# Reading the interface of a minibinder for a TFIIS-type domain protein

The target is a TFIIS-type domain-containing protein, or possibly one domain of it. Its site combines strands, loops and part of a helix, mixing hydrophobic side chains with lysines and glutamates.

Target sequence: MPKKILAKEKLKDIVREIVRSRLKVESQEELARLVLRRMRKEDEDYTLSPTRAKRVALLLPEVEVKAKTKKTIKLPKIEKCPICDSPIEPIKVKNLLNKEITIGYRCTDCAYESDLEAFMPMKYIFIWKHA

Starting minibinder, 91 residues: EQKFIVNINGKDKVEVILRLSKDGKTVIVKERNLSKSDKPLPVQLVVPVGSKNYALPKEPLGPGATLEIEPEFDSPEEARKFLEALEKLLQ

Co-folded model of the target and the binder:
């Protein structure tokens, strides 16, 4: 069966309509299911991932998106590579304020990388802002 | 509750509203893209607190779009330190 993907502008319209009518959608999986059901009234070959549904909702000023998170990684406090004792170098990114910050370290000689402490989204909730 | 307006690259603006939950363990971070450009603005806050860096989710926001992030910390003390560091970062 061929798979079909709806154009972004039409998808935005359907997502907006679904959230407006439901006022609150409790997960990206539920959002994708509701939107996909509407898309498939036009063509049963349409597909939609939960991730794409969430990304499209984040384009809409009428929709408030809430992300519940869980902290999943602790950054180790190290001065040398724990694998081979070689020097480590910082991994740098620019944050929202155009400031360069260190988010972790990598080994100069082997494949070791430390991770930064991240708040990973565990659940997205979609709310119509004009309730 | 504190509200900040953050200018990015001289053109884009992001509104950030901060508050602490009742149990003191969650810092509620509400982001709104105030820019009028139709290009989604990739918003990510990475907050240094002592020797740690806390990364919030990176989610591109369309114009006028809102994302609320609710990081929960292991203790109220950790959450307060994060809040204070974030407030300083946004000033």
């Amino acid at each position: 069966m061929p798979k079909k993907i709806l154009a972004k502008e039409k998808l935005k319209d359907i997502v907006r309509e679904i959230v407006r009518s439901r006022l609150k959608v409790e997960s990206q999986e539920e959002l994708a299911r509701l939107v996909l059901r509407r898309m498939r009234k036009e063509d049963e070959d349409y597909t939609l991932s939960p991730t794409r549904a969430k990304r499209v909702a984040l384009l809409l000023p009428e929709v408030e998106v809430k992300a519940k998170t869980k902290k999943t990684i602790k950054l180790p406090k190290i001065e040398k590579c724990p694998i081979c004792d070689s020097p480590i170098e910082p991994i740098k990114v620019k944050n929202l304020l155009n400031k360069e910050i260190t988010i972790g370290y990598r080994c100069t000689d082997c494949a070791y990388e430390s991770d930064l402490e991240a708040f990973m989204p565990m659940k997205y909730i979609f709310i119509w802002k004009h309730a | 509750e504190q509200k900040f307006i953050v200018n990015i690259n001289g053109k884009d603006k992001v509104e950030v509203i901060l508050r602490l939950s009742k149990d003191g363990k969650t810092v509620i971070v509400k982001e709104r893209n105030l820019s009028k450009s139709d290009k989604p603005l990739p918003v990510q806050l990475v907050v240094p607190v002592g020797s740690k860096n806390y990364a919030l989710p990176k989610e591109p926001l369309g114009p006028g779009a809102t994302l609320e992030i609710e990081p929960e910390f292991d203790s109220p003390e950790e959450a307060r330190k994060f809040l204070e560091a974030l407030e300083k970062l946004l000033q």

All structures here are computed, as is every verdict on whether binding improves, weakens or holds; nothing is measured. Each candidate is made from the best design so far and compared with it, and its edits are carried forward only where stated.

## 1. Y54K

Binder Tyr54, on strand 5, lies against target Glu117 and Phe119. What happens when Y54K offers that glutamate a positive charge?

The edit is predicted to be very harmful. The lysine finds no lasting partner, the binder shifts, and binder Ala55 loses its backbone hydrogen bonds to target Glu117 and Phe119. The aromatic ring probably helps hold this strand in position for pairing.

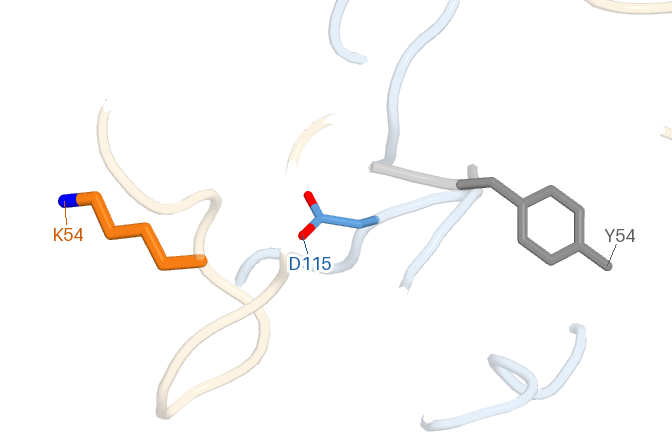
Y54K near target Asp115, with the old binder laid onto the new pose; the old side chain is gray, the new one orange and target residues blue. In every panel, a dashed line is a polar contact in that particular model; a bond that most other predictions lack is treated as absent in the text.

## 2. L56F

In a nearby loop, binder Leu56 rests against target Phe119. Does L56F, placing ring beside ring, make a difference?

It is predicted to be harmless, with no real gain. The phenylalanine still meets target Phe119, while binder Pro57 trades target Thr69 for Met120. Either hydrophobic side chain seems adequate.

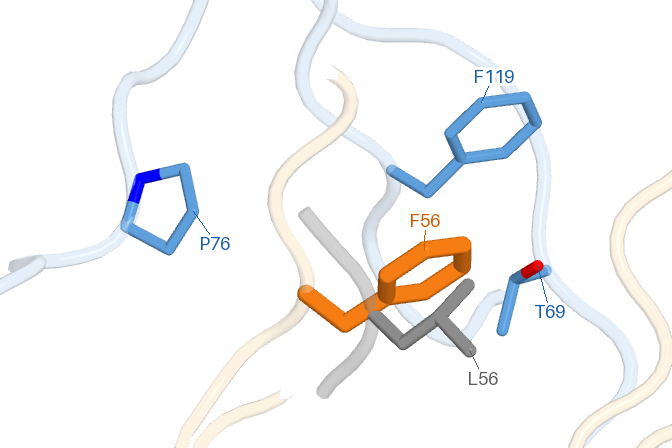
L56F with target Thr69, Pro76 and Phe119, the old binder laid onto the new pose.

## 3. I8V, S51N, N53E and L89A

Binder Ile8 and Leu89 touch target Leu96 and Leu97 respectively. Binder Ser51 hydrogen-bonds to target Lys77, and binder Asn53 to the backbone of target Thr102. How do I8V, S51N, N53E and L89A fare together?

Predicted binding holds steady, so the set appears harmless. Binder Val8 keeps its contact, Asn51 and Ala89 only graze their partners, and Glu53 touches target Thr102 while pairing with the backbone of target Glu117. The lost interactions may be minor, or offset by the new one.

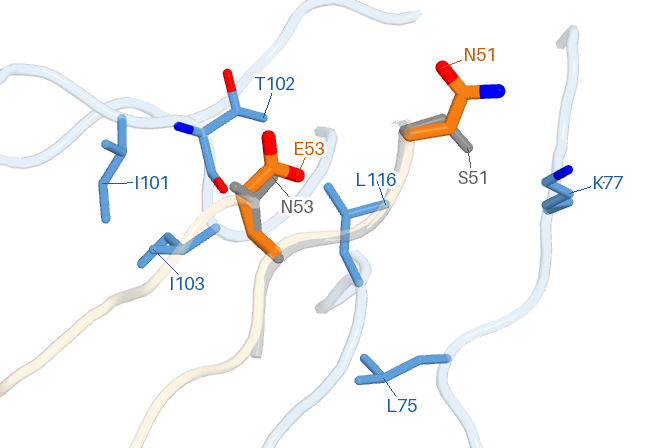
N53E and S51N among target Lys77, Ile101, Thr102 and Leu116.

## 4. L61Q

Binder Leu61, on strand 6, only brushes target Leu58. Does making it polar with L61Q matter?

The prediction is that it is harmful. Glutamine brushes the same residue, but binder Glu59 loses its own contact with target Leu58. The binder's leucine may support the local shape more than it grips the target.

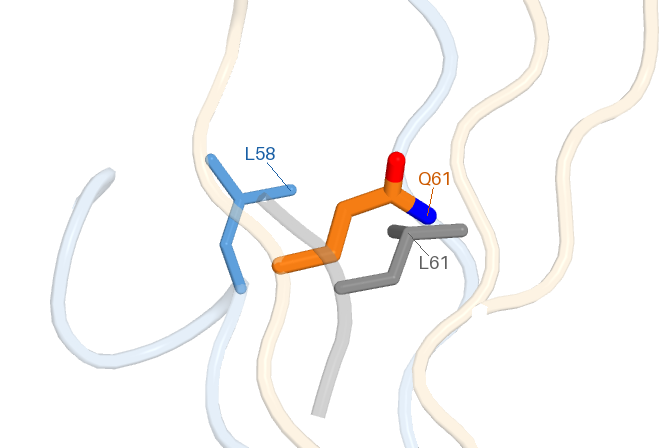
L61Q beside target Leu58.

## 5. L61Y, A65F, E68W and E70F

Binder Leu61 and Ala65 sit lightly by target Leu58. On strand 7, binder Glu68 pairs with the backbone of target Val65 and Ala67, close to the like charge of target Glu64, and binder Glu70 forms a salt bridge with target Lys68. What comes of the aromatic edits L61Y, A65F, E68W and E70F?

Together they are predicted to be severely harmful. The binder can no longer be placed reliably, leaving no contacts to interpret. Crowding and a lost salt bridge are plausible causes, but this candidate cannot separate them.

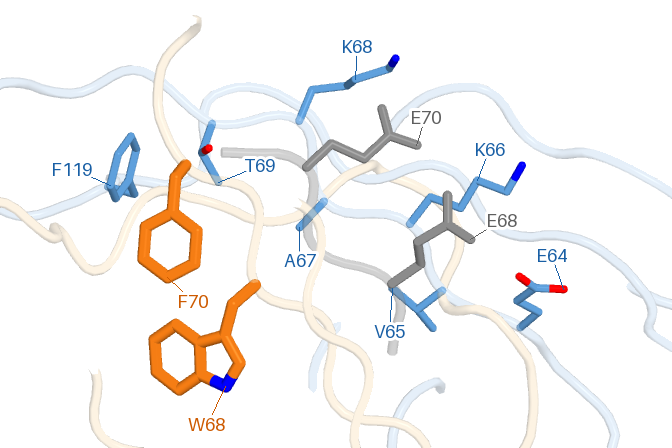
E68W and E70F along target Glu64 to Thr69, with the candidate laid onto the earlier design's pose.

## 6. A55V

Binder Ala55 bonds through its backbone to target Glu117 and Phe119 and touches target Leu116 and Ala118. What does the extra bulk of A55V do?

This edit is predicted to be harmless, though no improvement. The backbone bonds persist, and valine touches target Ile103 and Ala118. There appears to be room for branching, which generally suits a strand.

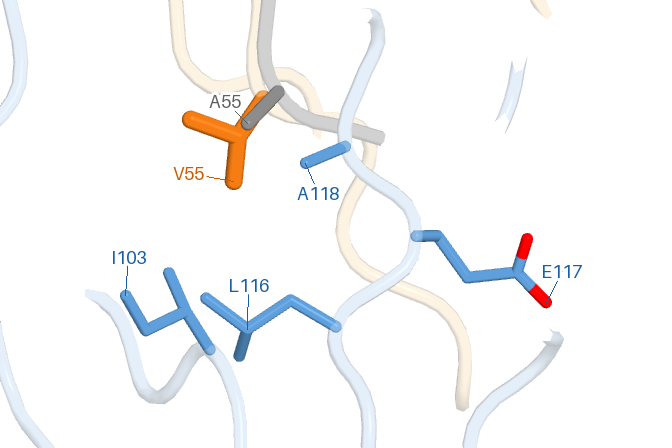
A55V with target Ile103, Leu116, Glu117 and Ala118.

## 7. I8V, I17T, Q44E and K52P

Binder Ile8 meets target Leu96, while binder Ile17 has no stable target contact. Binder Gln44 grazes target Asn95 and Leu96, and binder Lys52 grazes target Glu117. Where do I8V, I17T, Q44E and K52P lead?

The combination is predicted to be harmful. Binder Glu44 reaches target Val93, but the other edited residues make no lasting contact, and binder Ala55 loses its backbone pairing. Proline may distort strand 5, or threonine may weaken the fold; neither is tested alone.

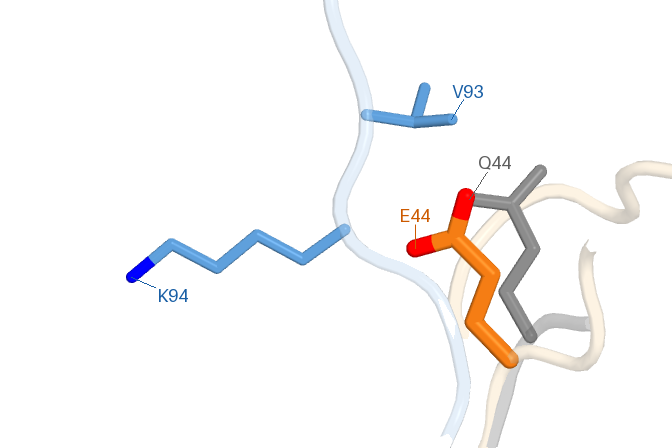
Q44E near target Val93 and Lys94.

## 8. A65W

Binder Ala65, on strand 7, skims the target from Leu58 to Pro61. How does this hydrophobic stretch receive A65W?

The predicted effect is very harmful, and no dependable binding arrangement emerges. Tryptophan is probably too large for the space, which also fits the fate of the candidate containing A65F. A light contact need not mean an empty pocket.

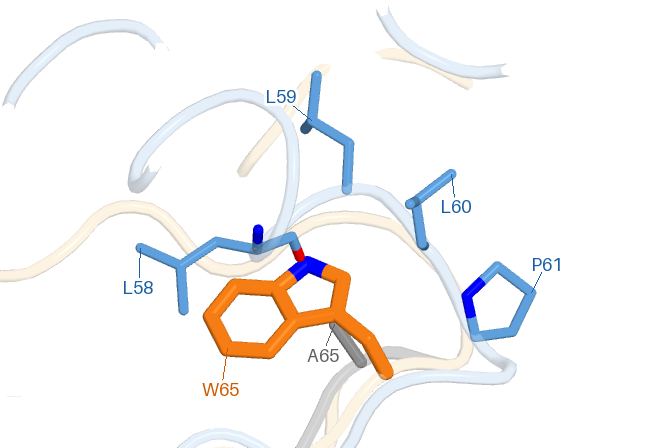
A65W beside target Leu58, Leu59, Leu60 and Pro61.

## 9. E59L, L67M, E72N and F73Y

Binder Glu59 makes a salt bridge with target Lys54 and a hydrogen bond to target Tyr124. Binder Leu67 contacts target Leu58 and Val65, and target Phe119 meets binder Phe73 and, faintly, Glu72. What should we expect of E59L, L67M, E72N and F73Y?

This set is predicted to be harmful. Binder Leu59 keeps only nonpolar contacts, binder Met67 loses target Val65, and the salt bridges to target Lys71 disappear, although binder Tyr73 stays on target Phe119. Losing the carboxylate at binder position 59 is one plausible cause among several.

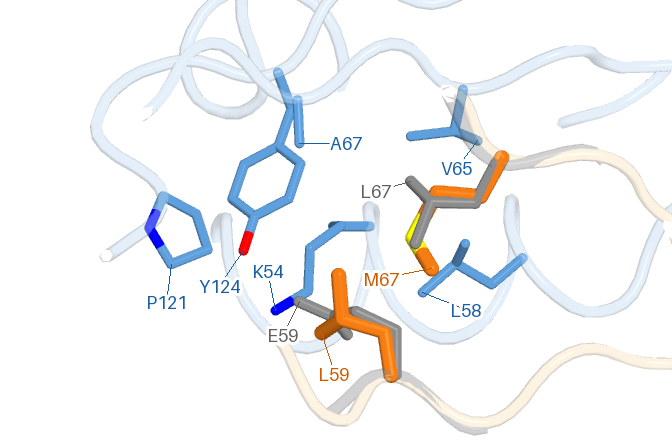
E59L and L67M with target Lys54, Leu58, Val65 and Tyr124.

## 10. L56Q, E68L, E70K and D74S

Binder Leu56 touches target Phe119, and binder Glu68 lies against target Lys66. Binder Glu70 and Asp74 form salt bridges with target Lys68 and Lys71 respectively. What follows from L56Q, E68L, E70K and D74S?

They are predicted to be highly harmful, leaving the binder's placement uncertain. Removing acids and adding a lysine opposite a lysine-rich strand probably spoils the charge match, though no single edit can be blamed.

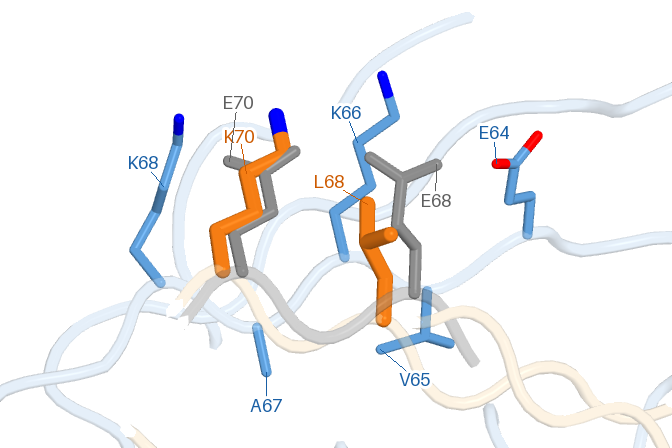
E68L and E70K along target Glu64 to Lys68, with the candidate laid onto the earlier design's pose.

## 11. V43F, E59D, L61P and E70D

Binder Val43 and Leu61 lightly touch target Leu96 and Leu58 respectively, while binder Glu59 and Glu70 pair with target Lys54 and Lys68. How does a candidate with V43F, E59D, L61P and E70D compare?

It comes out as harmful in the prediction. Yet the aspartates keep the salt bridges and binder Phe43 settles against target Leu96, so the contacts do not explain the result. Losing binder Leu61 is a suspect, given L61Q, and proline is generally awkward in a strand.

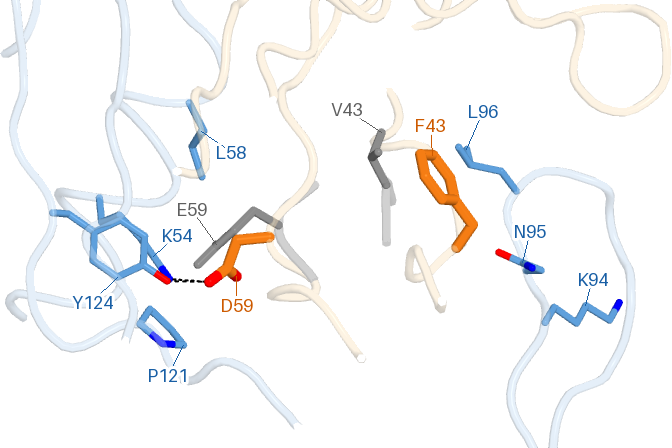
E59D and V43F with target Lys54, Leu58, Leu96 and Tyr124.

## 12. L89I

Leu89, in the binder's helix, leans on target Leu97. Does moving its branch point with L89I change anything?

The swap is predicted to be harmless. Isoleucine only skims target Asn95 and Leu97, suggesting, as the candidate with L89A does, that close contact here contributes little.

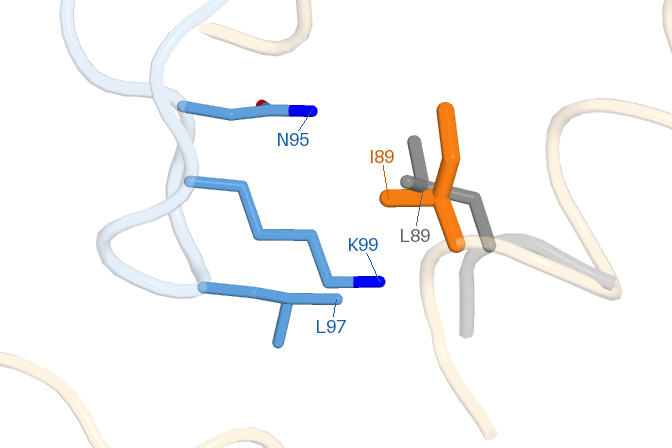
L89I near target Asn95, Leu97 and Lys99.

## 13. I8V

Binder Ile8, on strand 1, contacts target Leu96. What does I8V do on its own?

Alone it is harmless, with predicted binding much the same. The shorter valine still reaches target Leu96, so the setback in candidate 7 probably involves its companion edits.

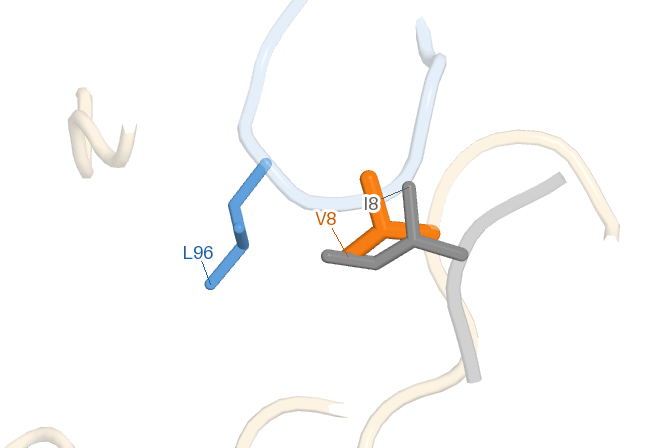
I8V beside target Leu96.

## 14. P71M

Binder Pro71, on strand 7, sits against target Phe119. What happens when P71M replaces its rigid ring with a flexible chain?

The edit is predicted to be helpful, and this candidate becomes the best design so far. Methionine keeps the contact with target Phe119, which binder Leu56 now leaves, and binder Glu70 gains backbone hydrogen bonding with target Thr69. Removing proline likely lets the strand pair further along the target while retaining a hydrophobic side chain.

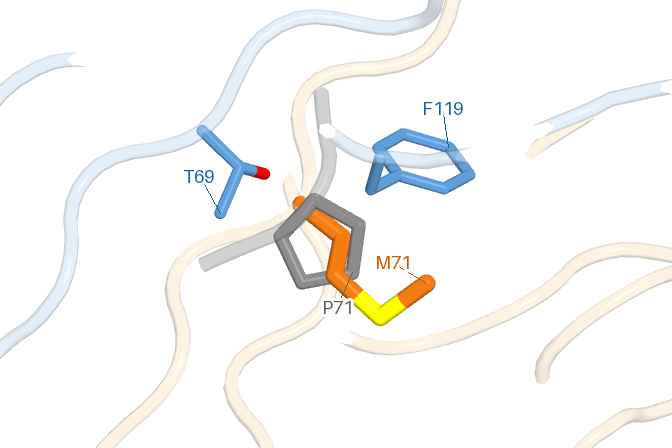
P71M with target Thr69 and Phe119.

## 15. A55I

With Met71 in place, binder Ala55 still pairs with target Glu117 and Phe119 and touches target Ala118. Does A55I shift the balance?

It is predicted to be harmless but brings no advantage. Isoleucine preserves the pairing and adds contacts with target Ile103 and Leu116. As with valine, the backbone bonds seem to matter more than side-chain size.

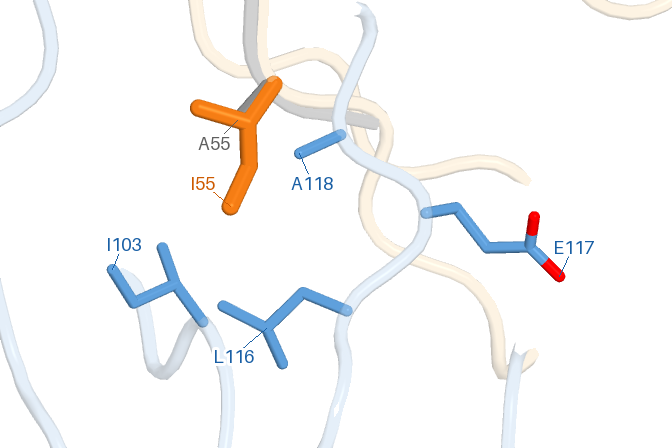
A55I among target Ile103, Leu116, Glu117 and Ala118.

## 16. Q44V

Binder Gln44, on strand 4, now shares a backbone hydrogen bond with target Leu96. What is the effect of Q44V?

The prediction marks it as harmless. Valine keeps the bond, presumably because main-chain atoms supply it without needing glutamine's amide.

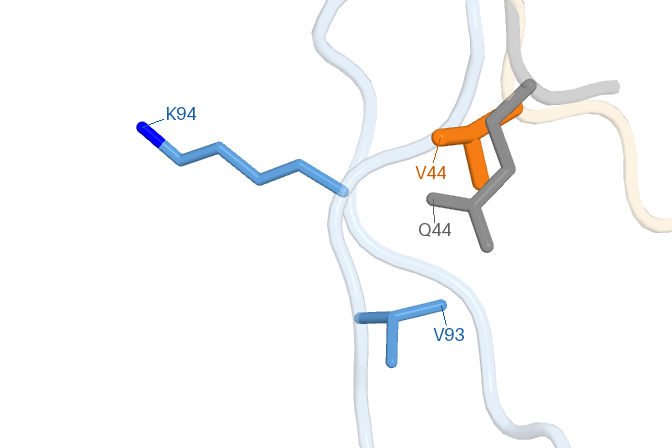
Q44V near target Val93 and Lys94.

## 17. D74S

From a loop, binder Asp74 forms a salt bridge with target Lys71. How does the design respond when D74S removes the charge?

The loss is predicted to be harmless. Serine has no stable partner, and some binder contacts with target Leu96 and Ile101 also lapse. Binder Glu78 pairs with the same lysine, which may make the aspartate dispensable.

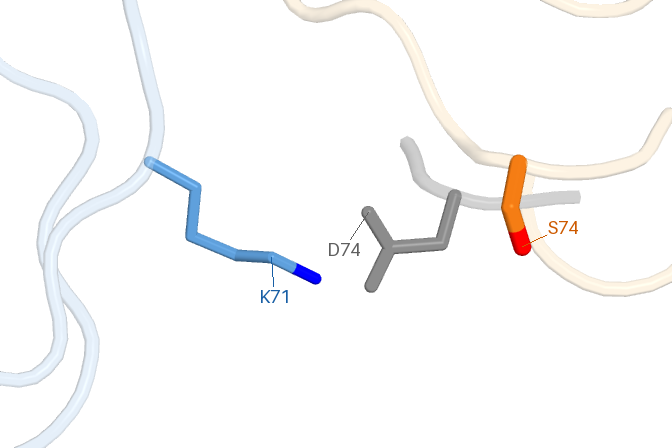
D74S beside target Lys71.

## 18. L18P, V46S, A55I and P60M

Binder Leu18 has no lasting target contact, whereas binder Val46 touches target Ile101 and Ile103 and makes a backbone hydrogen bond to target Asn95. Binder Ala55 pairs with target Glu117 and Phe119, and binder Pro60 grazes target Leu58. What do L18P, V46S, A55I and P60M add up to?

The group is predicted to be helpful, and all four edits are kept. Binder Pro18 and Ser46 make no persistent target contact, Ile55 retains the pairing, and Met60 still only grazes its neighbour. These contacts do not explain the gain. A55I alone changes little, so the other edits, or the combination, are probably responsible.

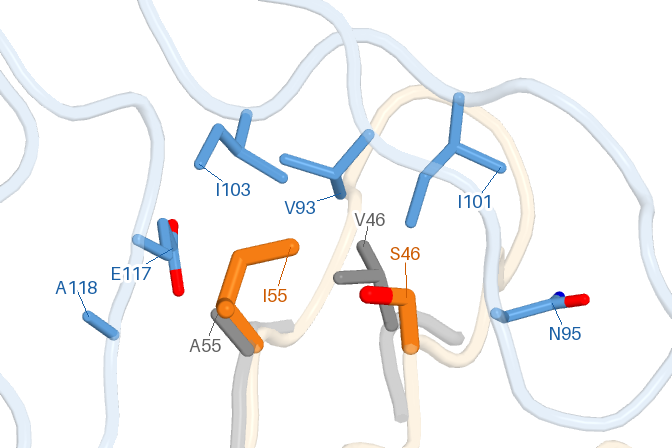
A55I and V46S with target Asn95, Ile101, Ile103, Glu117 and Ala118.

## What this target wants

Candidate 18 is the best overall. It carries L18P, V46S, A55I, P60M and P71M, has a confidently modelled interface, and is predicted to bind far better than the start.

Final sequence: EQKFIVNINGKDKVEVIPRLSKDGKTVIVKERNLSKSDKPLPVQLSVPVGSKNYILPKEMLGPGATLEIEMEFDSPEEARKFLEALEKLLQ

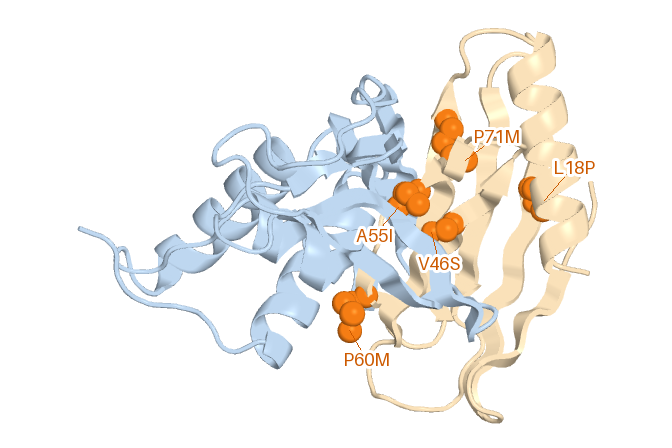
The final complex, with the target pale blue, the binder pale orange and side chains that differ from the start as orange spheres.

The predictions favor a binder that pairs backbone to backbone with the target: binder position 55 with target Glu117 and Phe119, and binder Thr66, Glu68 and Glu70 with target Val65, Ala67 and Thr69. Alanine, valine and isoleucine all serve at binder position 55, while methionine is preferred to proline at 71.

Around this pairing, they favor hydrophobic cover and complementary charge. Binder Tyr54, Met71 and Phe73 gather around target Phe119, and binder Leu67 covers target Leu58 and Val65. Acids at binder positions 59, 68, 70 and 78 face target lysines, although their individual contributions are not isolated. Binder positions 8, 44, 56, 74 and 89 tolerate the single edits tried.

The predictions argue against lysine in place of binder Tyr54, glutamine in place of Leu61, a bulky ring at position 65, and wholesale removal of the acids along strand 7.